# Reading a minibinder's interface with a phage holin

Our target is a phage holin, or possibly one domain of it: MWDITANIISVLLPLLTAFAGWAAAKLRTSGKRDRALEAGVKMMLRERIIDLGMHYIDRQEIPPFALETIKGMHAAYIELGDGDRSVSIIVERCKNLPIVNGG

Our starting design is a minibinder of 93 residues: SELEFQARQFIQLYKLVLTLLRVLAEAFEKNEEADEDTETLIEGISEIIALTEAAIEEMPEIASPEFEELIEELKEIRERFEEILRRHRRRRQ

Folding the sequences together gives this model.
């Protein structure tokens, strides 16, 4: 049961993240950029990066799908404008965690 | 608890994707351009739906009302993009 859910998350989270990044880039090229919407999306991505990243930093290990998701969210975040230092620090810390299966 | 955390992140990403798609649909309806981009969006949405439905088929216990609602919303937004594409093609003939 939960193994199947973990497999679904391992495929769908990176896919959804990549799709969000594509959509954000498309909004930037549409000629109708809305700065309030951009700021809102950036804040949602920031919240997701911090929540997911701090979770695994506290656990001191990270599964591959979560690392891929964090990296994808960060890439989308950067596409929307200037990042901030606290997000970059969290992402870098996640990249340096021991990579583990299922955990 | 770990699985609950991951499921929560999953739901939040679906909501983010839907938010972006709704904004893109409004932009595409107003601009009436980019058949190629519209086709790419339709294909991407269909892929997400197909993977999600396959996951429910493998594990019916995840077919919660919230999950079913997200799938239905994805189907509705896909229809909006399909209508945008149909309008574009009518104008170009």
């Amino acid at each position: 049961m939960w193994d199947i859910t973990a497999n679904i998350i391992s495929v769908l989270l990176p896919l959804l993240t990549a799709f969000a990044g594509w959509a954000a880039a498309k909004l930037r090229t549409s000629g109708k950029r809305d700065r309030a919407l951009e700021a809102g999306v950036k804040m949602m991505l920031r919240e997701r990066i911090i929540d997911l990243g701090m979770h695994y930093i506290d656990r001191q290990e990270i599964p591959p799908f979560a690392l891929e998701t964090i990296k994808g969210m960060h890439a989308a975040y950067i596409e929307l404008g200037d990042g901030d230092r606290s997000v970059s620090i969290i992402v870098e810390r996640c990249k340096n965690l021991p990579i583990v299966n299922g955990g | 608890s770990e699985l609950e955390f991951q499921a929560r992140q999953f739901i939040q990403l679906y909501k983010l994707v839907l938010t972006l798609l709704r904004v893109l649909a409004e932009a595409f309806e107003k601009n009436e351009e980019a058949d190629e981009d519209t086709e790419t969006l339709i294909e991407g949405i269909s892929e997400i739906i197909a993977l999600t439905e396959a996951a429910i088929e493998e594990m019916p216990e995840i077919a919660s009302p919230e999950f079913e609602e997200l799938i239905e919303e994805l189907k509705e937004i896909r229809e909006r993009f399909e209508e945008i594409l149909r309008r574009h093609r009518r104008r170009r003939q």

The site is almost entirely helical. Much of it is a greasy stretch of the target running through I8, L12, L15, L16, F19 and W22, followed by a charged K26. Further along the target's chain come the nonpolar L37, V41, M44 and L45, and then a more polar patch around R48, D51, H55, Y56 and R59. The binder's first helix reaches from that patch across the nonpolar surface, while its second helix lies along the greasy stretch.

The structures and outcomes here are all predictions, with no affinity measurements behind them. Each round makes one substitution in the current lead, beginning with the starting design, and compares the two.

## Round 1: E58K

We begin in the binder's second helix, where E58 rests against target I4. Lysine reverses its charge. Against the target, the E58K form is predicted to perform on a par with the starting design, which remains the current lead.

The lysine still touches target I4. Both side chains have a hydrocarbon stem, which probably matters more to an isoleucine than the charge at the tip.

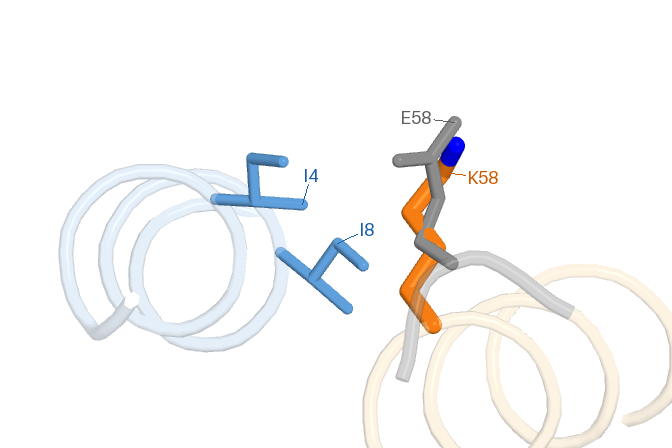
E58K beside target I4 and I8, with the old side chain in gray, the new one in orange and target residues in blue. Only one of the repeated predictions is pictured each time, with dashes for its possible hydrogen bonds; the text follows the consensus of the predictions, so the two can differ.

## Round 2: V23P

In the first helix, binder V23 sits against target L27 and L37. Carrying V23P, the binder is expected to attach far more firmly, and this becomes the current lead.

Proline touches the same residues, so the contacts don't explain the gain. It lacks a backbone NH and usually disturbs a helix. A local bend might improve the fit here, but that is conjecture.

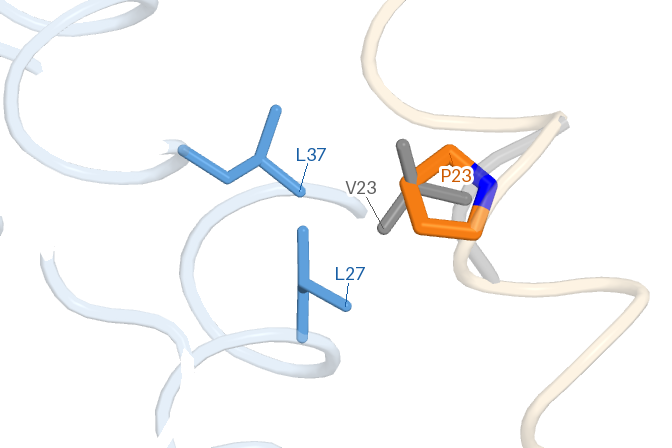
V23P with target L27 and L37.

## Round 3: E2V

Near the start of the first helix, binder E2 hydrogen-bonds to target H55 and Y56 and forms a salt bridge with R59. With E2V on the binder, predicted binding is sharply down from the current lead. We keep the glutamate.

Valine makes no lasting contact, and binder F5 loses touch with target D51. A short nonpolar side chain cannot supply those polar bonds, which likely accounts for the drop.

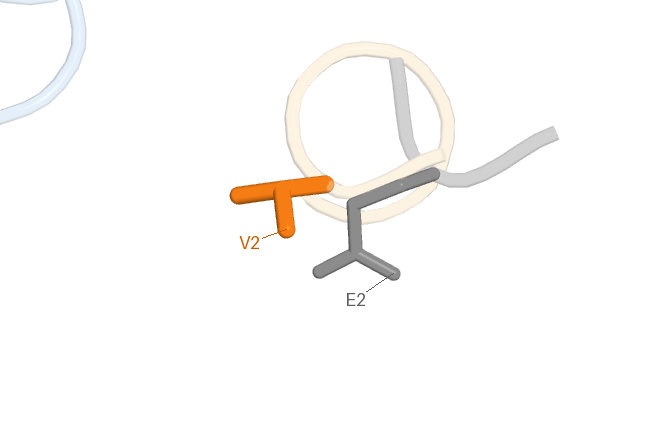
E2V, with the old binder laid onto the new pose and no target residue near enough to draw.

## Round 4: I48T

Binder I48, in the second helix, nestles among target L15, L16 and F19. In the prediction, the I48T form performs far worse than the current lead, so isoleucine stays.

The variant cannot be placed reliably on the target, leaving us no new contacts to read. Threonine is branched like isoleucine but smaller, and its hydroxyl is plausibly costly to bury in such oily surroundings.

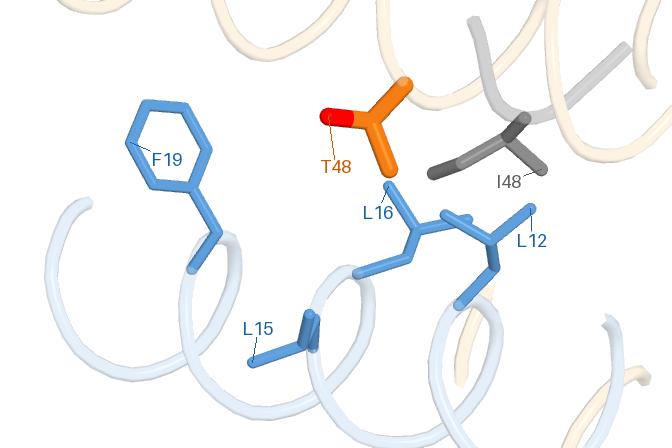
I48T with target L12, L15, L16 and F19.

## Round 5: T40I

Earlier in the same helix, binder T40 leans on target W22. Carrying T40I, the binder is expected to attach about as firmly as the current lead, and we keep threonine.

Isoleucine meets the same tryptophan and nothing new. Perhaps threonine's methyl group already provides what that ring can use.

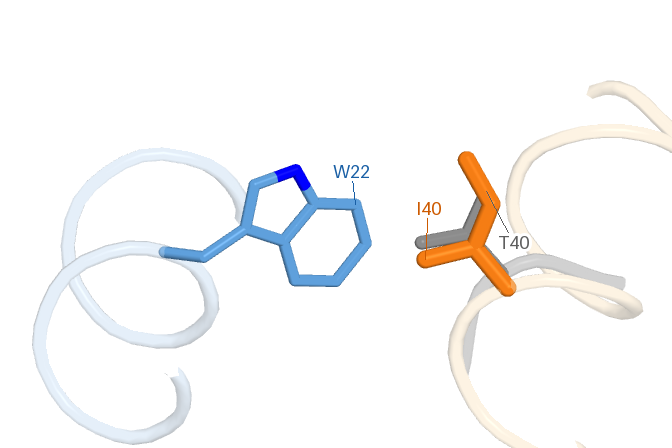
T40I beside target W22.

## Round 6: M59F

In the loop after the second helix, binder M59 touches target T5. With M59F on the binder, computed binding is up. The current lead is now V23P/M59F.

Phenylalanine also rests on target T5, and elsewhere binder E2 gains packing against target Y56. The rigid ring may seat this end of the binder better than flexible methionine does, though its own partner is unchanged.

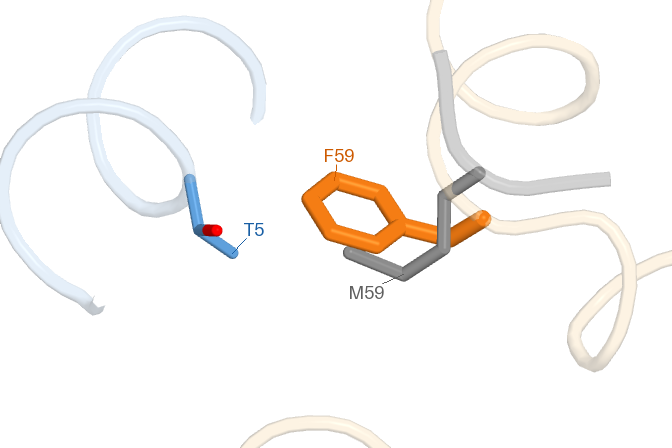
M59F beside target T5.

## Round 7: E2Y

We return to binder E2, which lies against target H55 and Y56, hydrogen-bonds to both and pairs with R59. Against the target, the E2Y form is predicted to do far worse than the current lead, and is set aside.

Tyrosine finds no stable partner. Binder Q9 loses its hydrogen bonds to target R48 and D51, and binder K30 comes near the like-charged target K32. A hydroxyl on a bulky ring seems a poor substitute for a carboxylate.

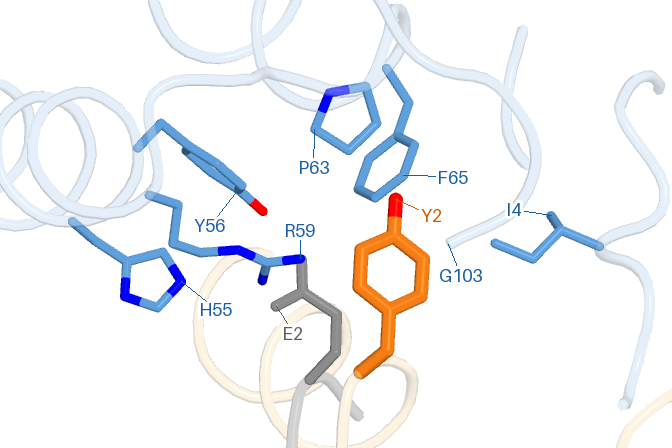
E2Y with target residues including H55, Y56, R59 and F65.

## Round 8: Q9H

Binder Q9, in the first helix, hydrogen-bonds to target R48 and D51 and touches L52. Carrying Q9H, the binder is expected to hold far less firmly than the current lead. Glutamine stays.

Histidine lies against target R48 and L52, but the hydrogen bonds are gone. New packing elsewhere, including binder L13 on target T17, does not compensate. Glutamine's amide can donate and accept at once, and the shorter, stiffer histidine probably cannot match its geometry.

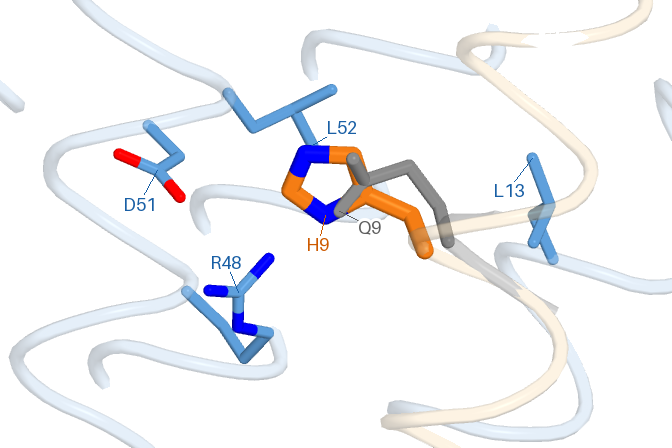
Q9H with target L13, R48, D51 and L52.

## Round 9: F5T

One turn back, binder F5 lies across target D51, L52 and H55. With F5T on the binder, modelled binding falls far below that of the current lead, so we keep the ring.

Threonine has no persistent contact, and binder E2 loses its hydrogen bonds to target H55 and Y56. Further away, target K32 pairs with binder E26 but also sits near binder K30, a like charge. The large ring likely both fills space and steadies the neighboring polar bonds.

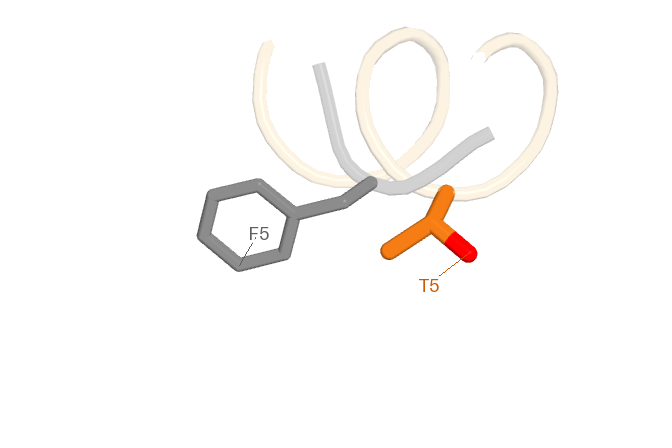
F5T, with the old binder overlaid on the new pose and no target residue within drawing range.

## Round 10: E47A

Binder E47, in the second helix, rests on target L15. The E47A form is computed to perform about as well as the current lead, which stays as it is.

Alanine only grazes that leucine. Since the charge and most of the side chain can go, this contact appears to contribute little.

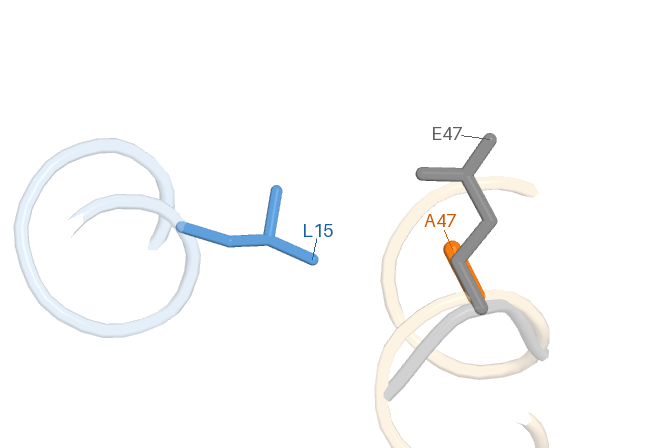
E47A beside target L15.

## Round 11: E2T

Now threonine replaces binder E2, the partner of target H55, Y56 and R59. Carrying E2T, the binder is predicted to attach far less firmly than the current lead, and the substitution is dropped.

Threonine hydrogen-bonds to target R59 and touches target W2, while binder E58 picks up target I8. But the salt bridge and the bonds to target H55 and Y56 are missing. A short, neutral side chain apparently cannot replace that network.

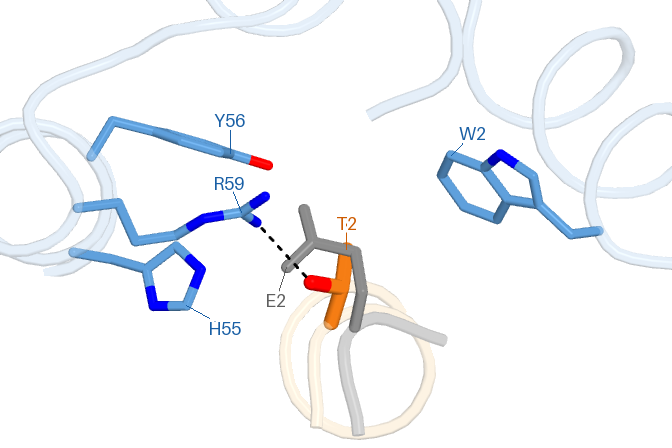
E2T with target W2, H55, Y56 and R59.

## Round 12: E2A

Alanine trims binder E2, with its bonds to target H55, Y56 and R59, back to a methyl group. With E2A on the binder, predicted binding is steeply down, and the current lead stands.

Alanine holds no steady contact, and binder Q9 lets go of target R48, D51 and L52. Because alanine adds no bulk, the loss of glutamate itself looks like the common cause at this position.

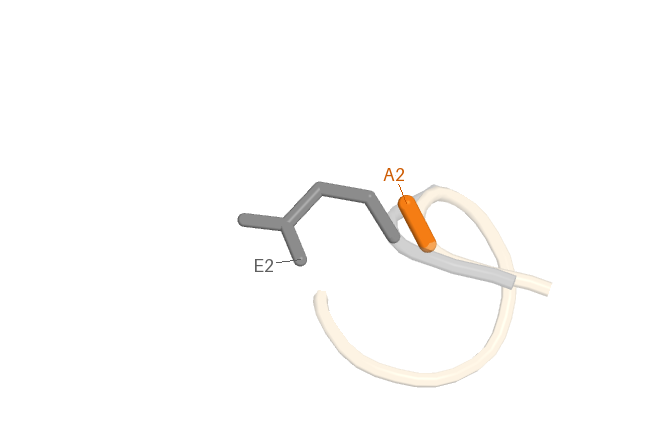
E2A, with the old binder superimposed on the new pose and no target residue close enough to show.

## Round 13: F10I

Binder F10, in the first helix, presses against target I9, L12 and L13. Against the target, the F10I form is predicted to perform better than the current lead. We carry F10I/V23P/M59F forward.

Isoleucine keeps the same partners. Binder L16 gains target A20, while binder L51 loses target L12. The smaller hydrophobic side chain may let the helices settle into a better fit.

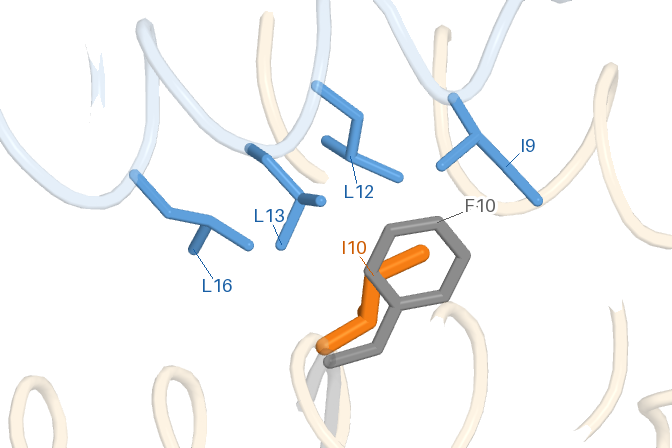
F10I with target I9, L12, L13 and L16.

## Round 14: D37W

Early in the second helix, binder D37 lies against target K26 and forms a salt bridge with it. Carrying D37W, the binder is expected to attach far more weakly than the current lead. Aspartate stays.

No trustworthy arrangement of the complex emerges, so any explanation is tentative. Tryptophan removes the lysine's countercharge and adds considerable bulk, and either could be responsible.

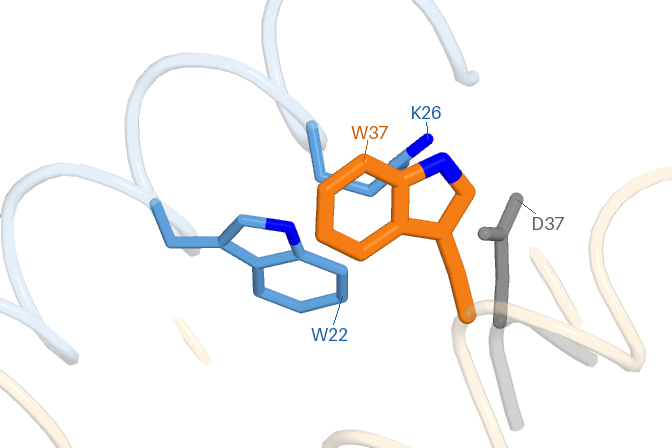
D37W, with the variant laid onto the earlier design's pose, beside target W22 and K26.

## Round 15: Q12L

Back in the first helix, binder Q12 lies along target R48. With Q12L on the binder, computed binding is essentially flat against the current lead, so glutamine remains.

Leucine also rests on that arginine, suggesting that this contact needs no amide. Elsewhere, binder I10 gains target L16 and binder L16 loses target A20.

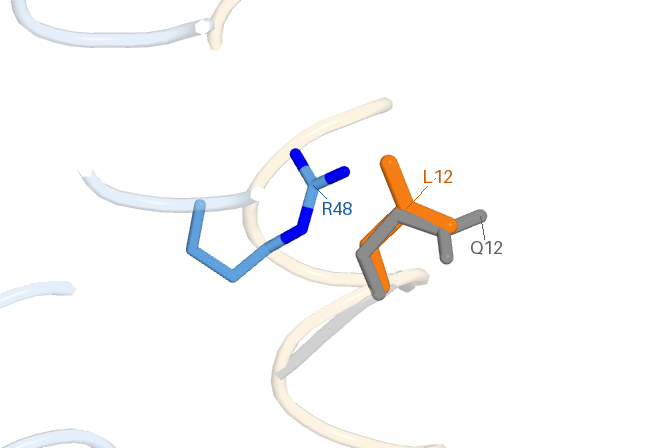
Q12L beside target R48.

## Round 16: L51V

Binder L51, in the second helix, now touches target I8. The L51V form is predicted to perform level with the current lead, and is not carried forward.

Valine meets target I8, L12 and L15, while binder L16 slips off target A20. These changes may offset each other. Touching more neighbors need not make a better design.

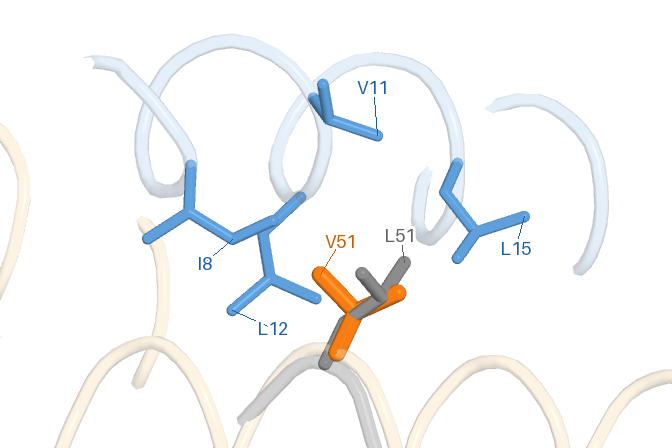
L51V with target I8, V11, L12 and L15.

## Round 17: K15M

Binder K15, in the first helix, just brushes target M44. Carrying K15M, the binder is expected to attach with much the same firmness, leaving the current lead in place.

Methionine makes equally slight contact. The position probably lies too near the rim for a greasier side chain to help.

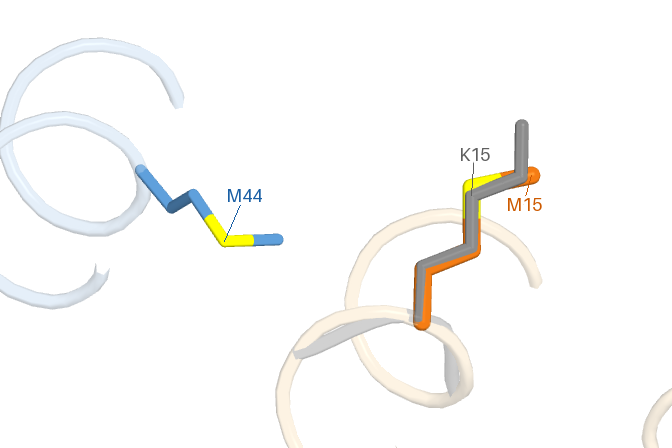
K15M beside target M44.

## Round 18: L20A

Binder L20, also in the first helix, fits among target A20, A23, A24 and V41. With L20A on the binder, predicted binding is down from the current lead, so leucine stays.

Alanine reaches only target A23. Among other shifts, binder P23 loses target L27, and binder N31 loses its hydrogen bond to the backbone of target S30, although binder Q6 and I10 gain contacts. The target's small alanines likely leave a hollow that takes a larger side chain to fill.

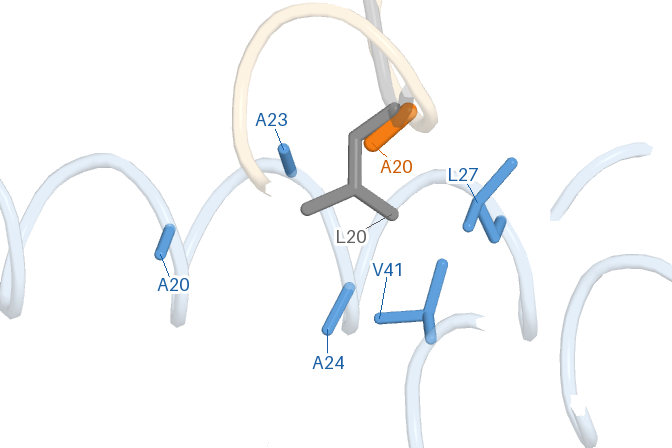
L20A with target A20, A23, A24, L27 and V41.

## What this target wants

The best design of the series is F10I/V23P/M59F, predicted to bind far better than the start: SELEFQARQIIQLYKLVLTLLRPLAEAFEKNEEADEDTETLIEGISEIIALTEAAIEEFPEIASPEFEELIEELKEIRERFEEILRRHRRRRQ

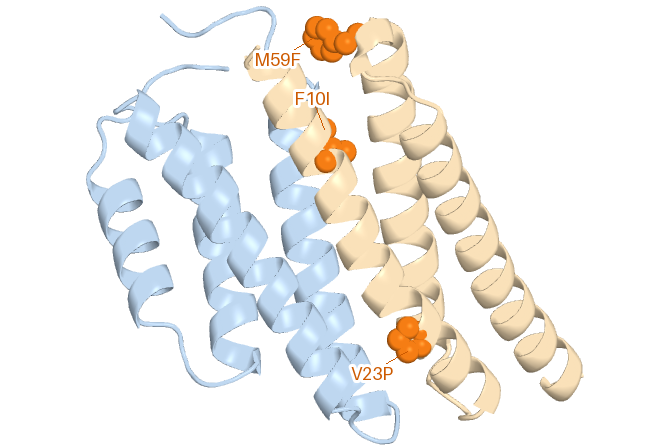
The whole final complex, with the target in pale blue, the binder in pale orange and the side chains of F10I/V23P/M59F as orange spheres.

At the target's polar patch, the predictions favor closely matched chemistry. They want glutamate at binder position 2, facing target H55, Y56 and R59, where valine, tyrosine, threonine and alanine all fare far worse. They also favor the large ring of binder F5 over target D51, L52 and H55, and the amide of binder Q9 at target R48. Toward the other end, they favor binder D37 opposite target K26.

In between, the predictions favor hydrophobic side chains of suitable size: binder I48 against target L15, L16 and F19, binder L20 over the target's alanines, and isoleucine rather than phenylalanine at binder position 10. They also prefer proline at binder position 23, by a large margin, and phenylalanine at 59. The contacts explain neither well, and binder F59 is not among the final complex's steady contacts, so neither makes a general rule.

Binder positions 12, 15, 40, 47, 51 and 58 accept the substitutions tried with little predicted change. What the predictions tell us to avoid is removing the acids that face target R59 and K26, giving up the hydrogen bonding of binder Q9, or putting small or polar side chains in place of binder F5, L20 and I48.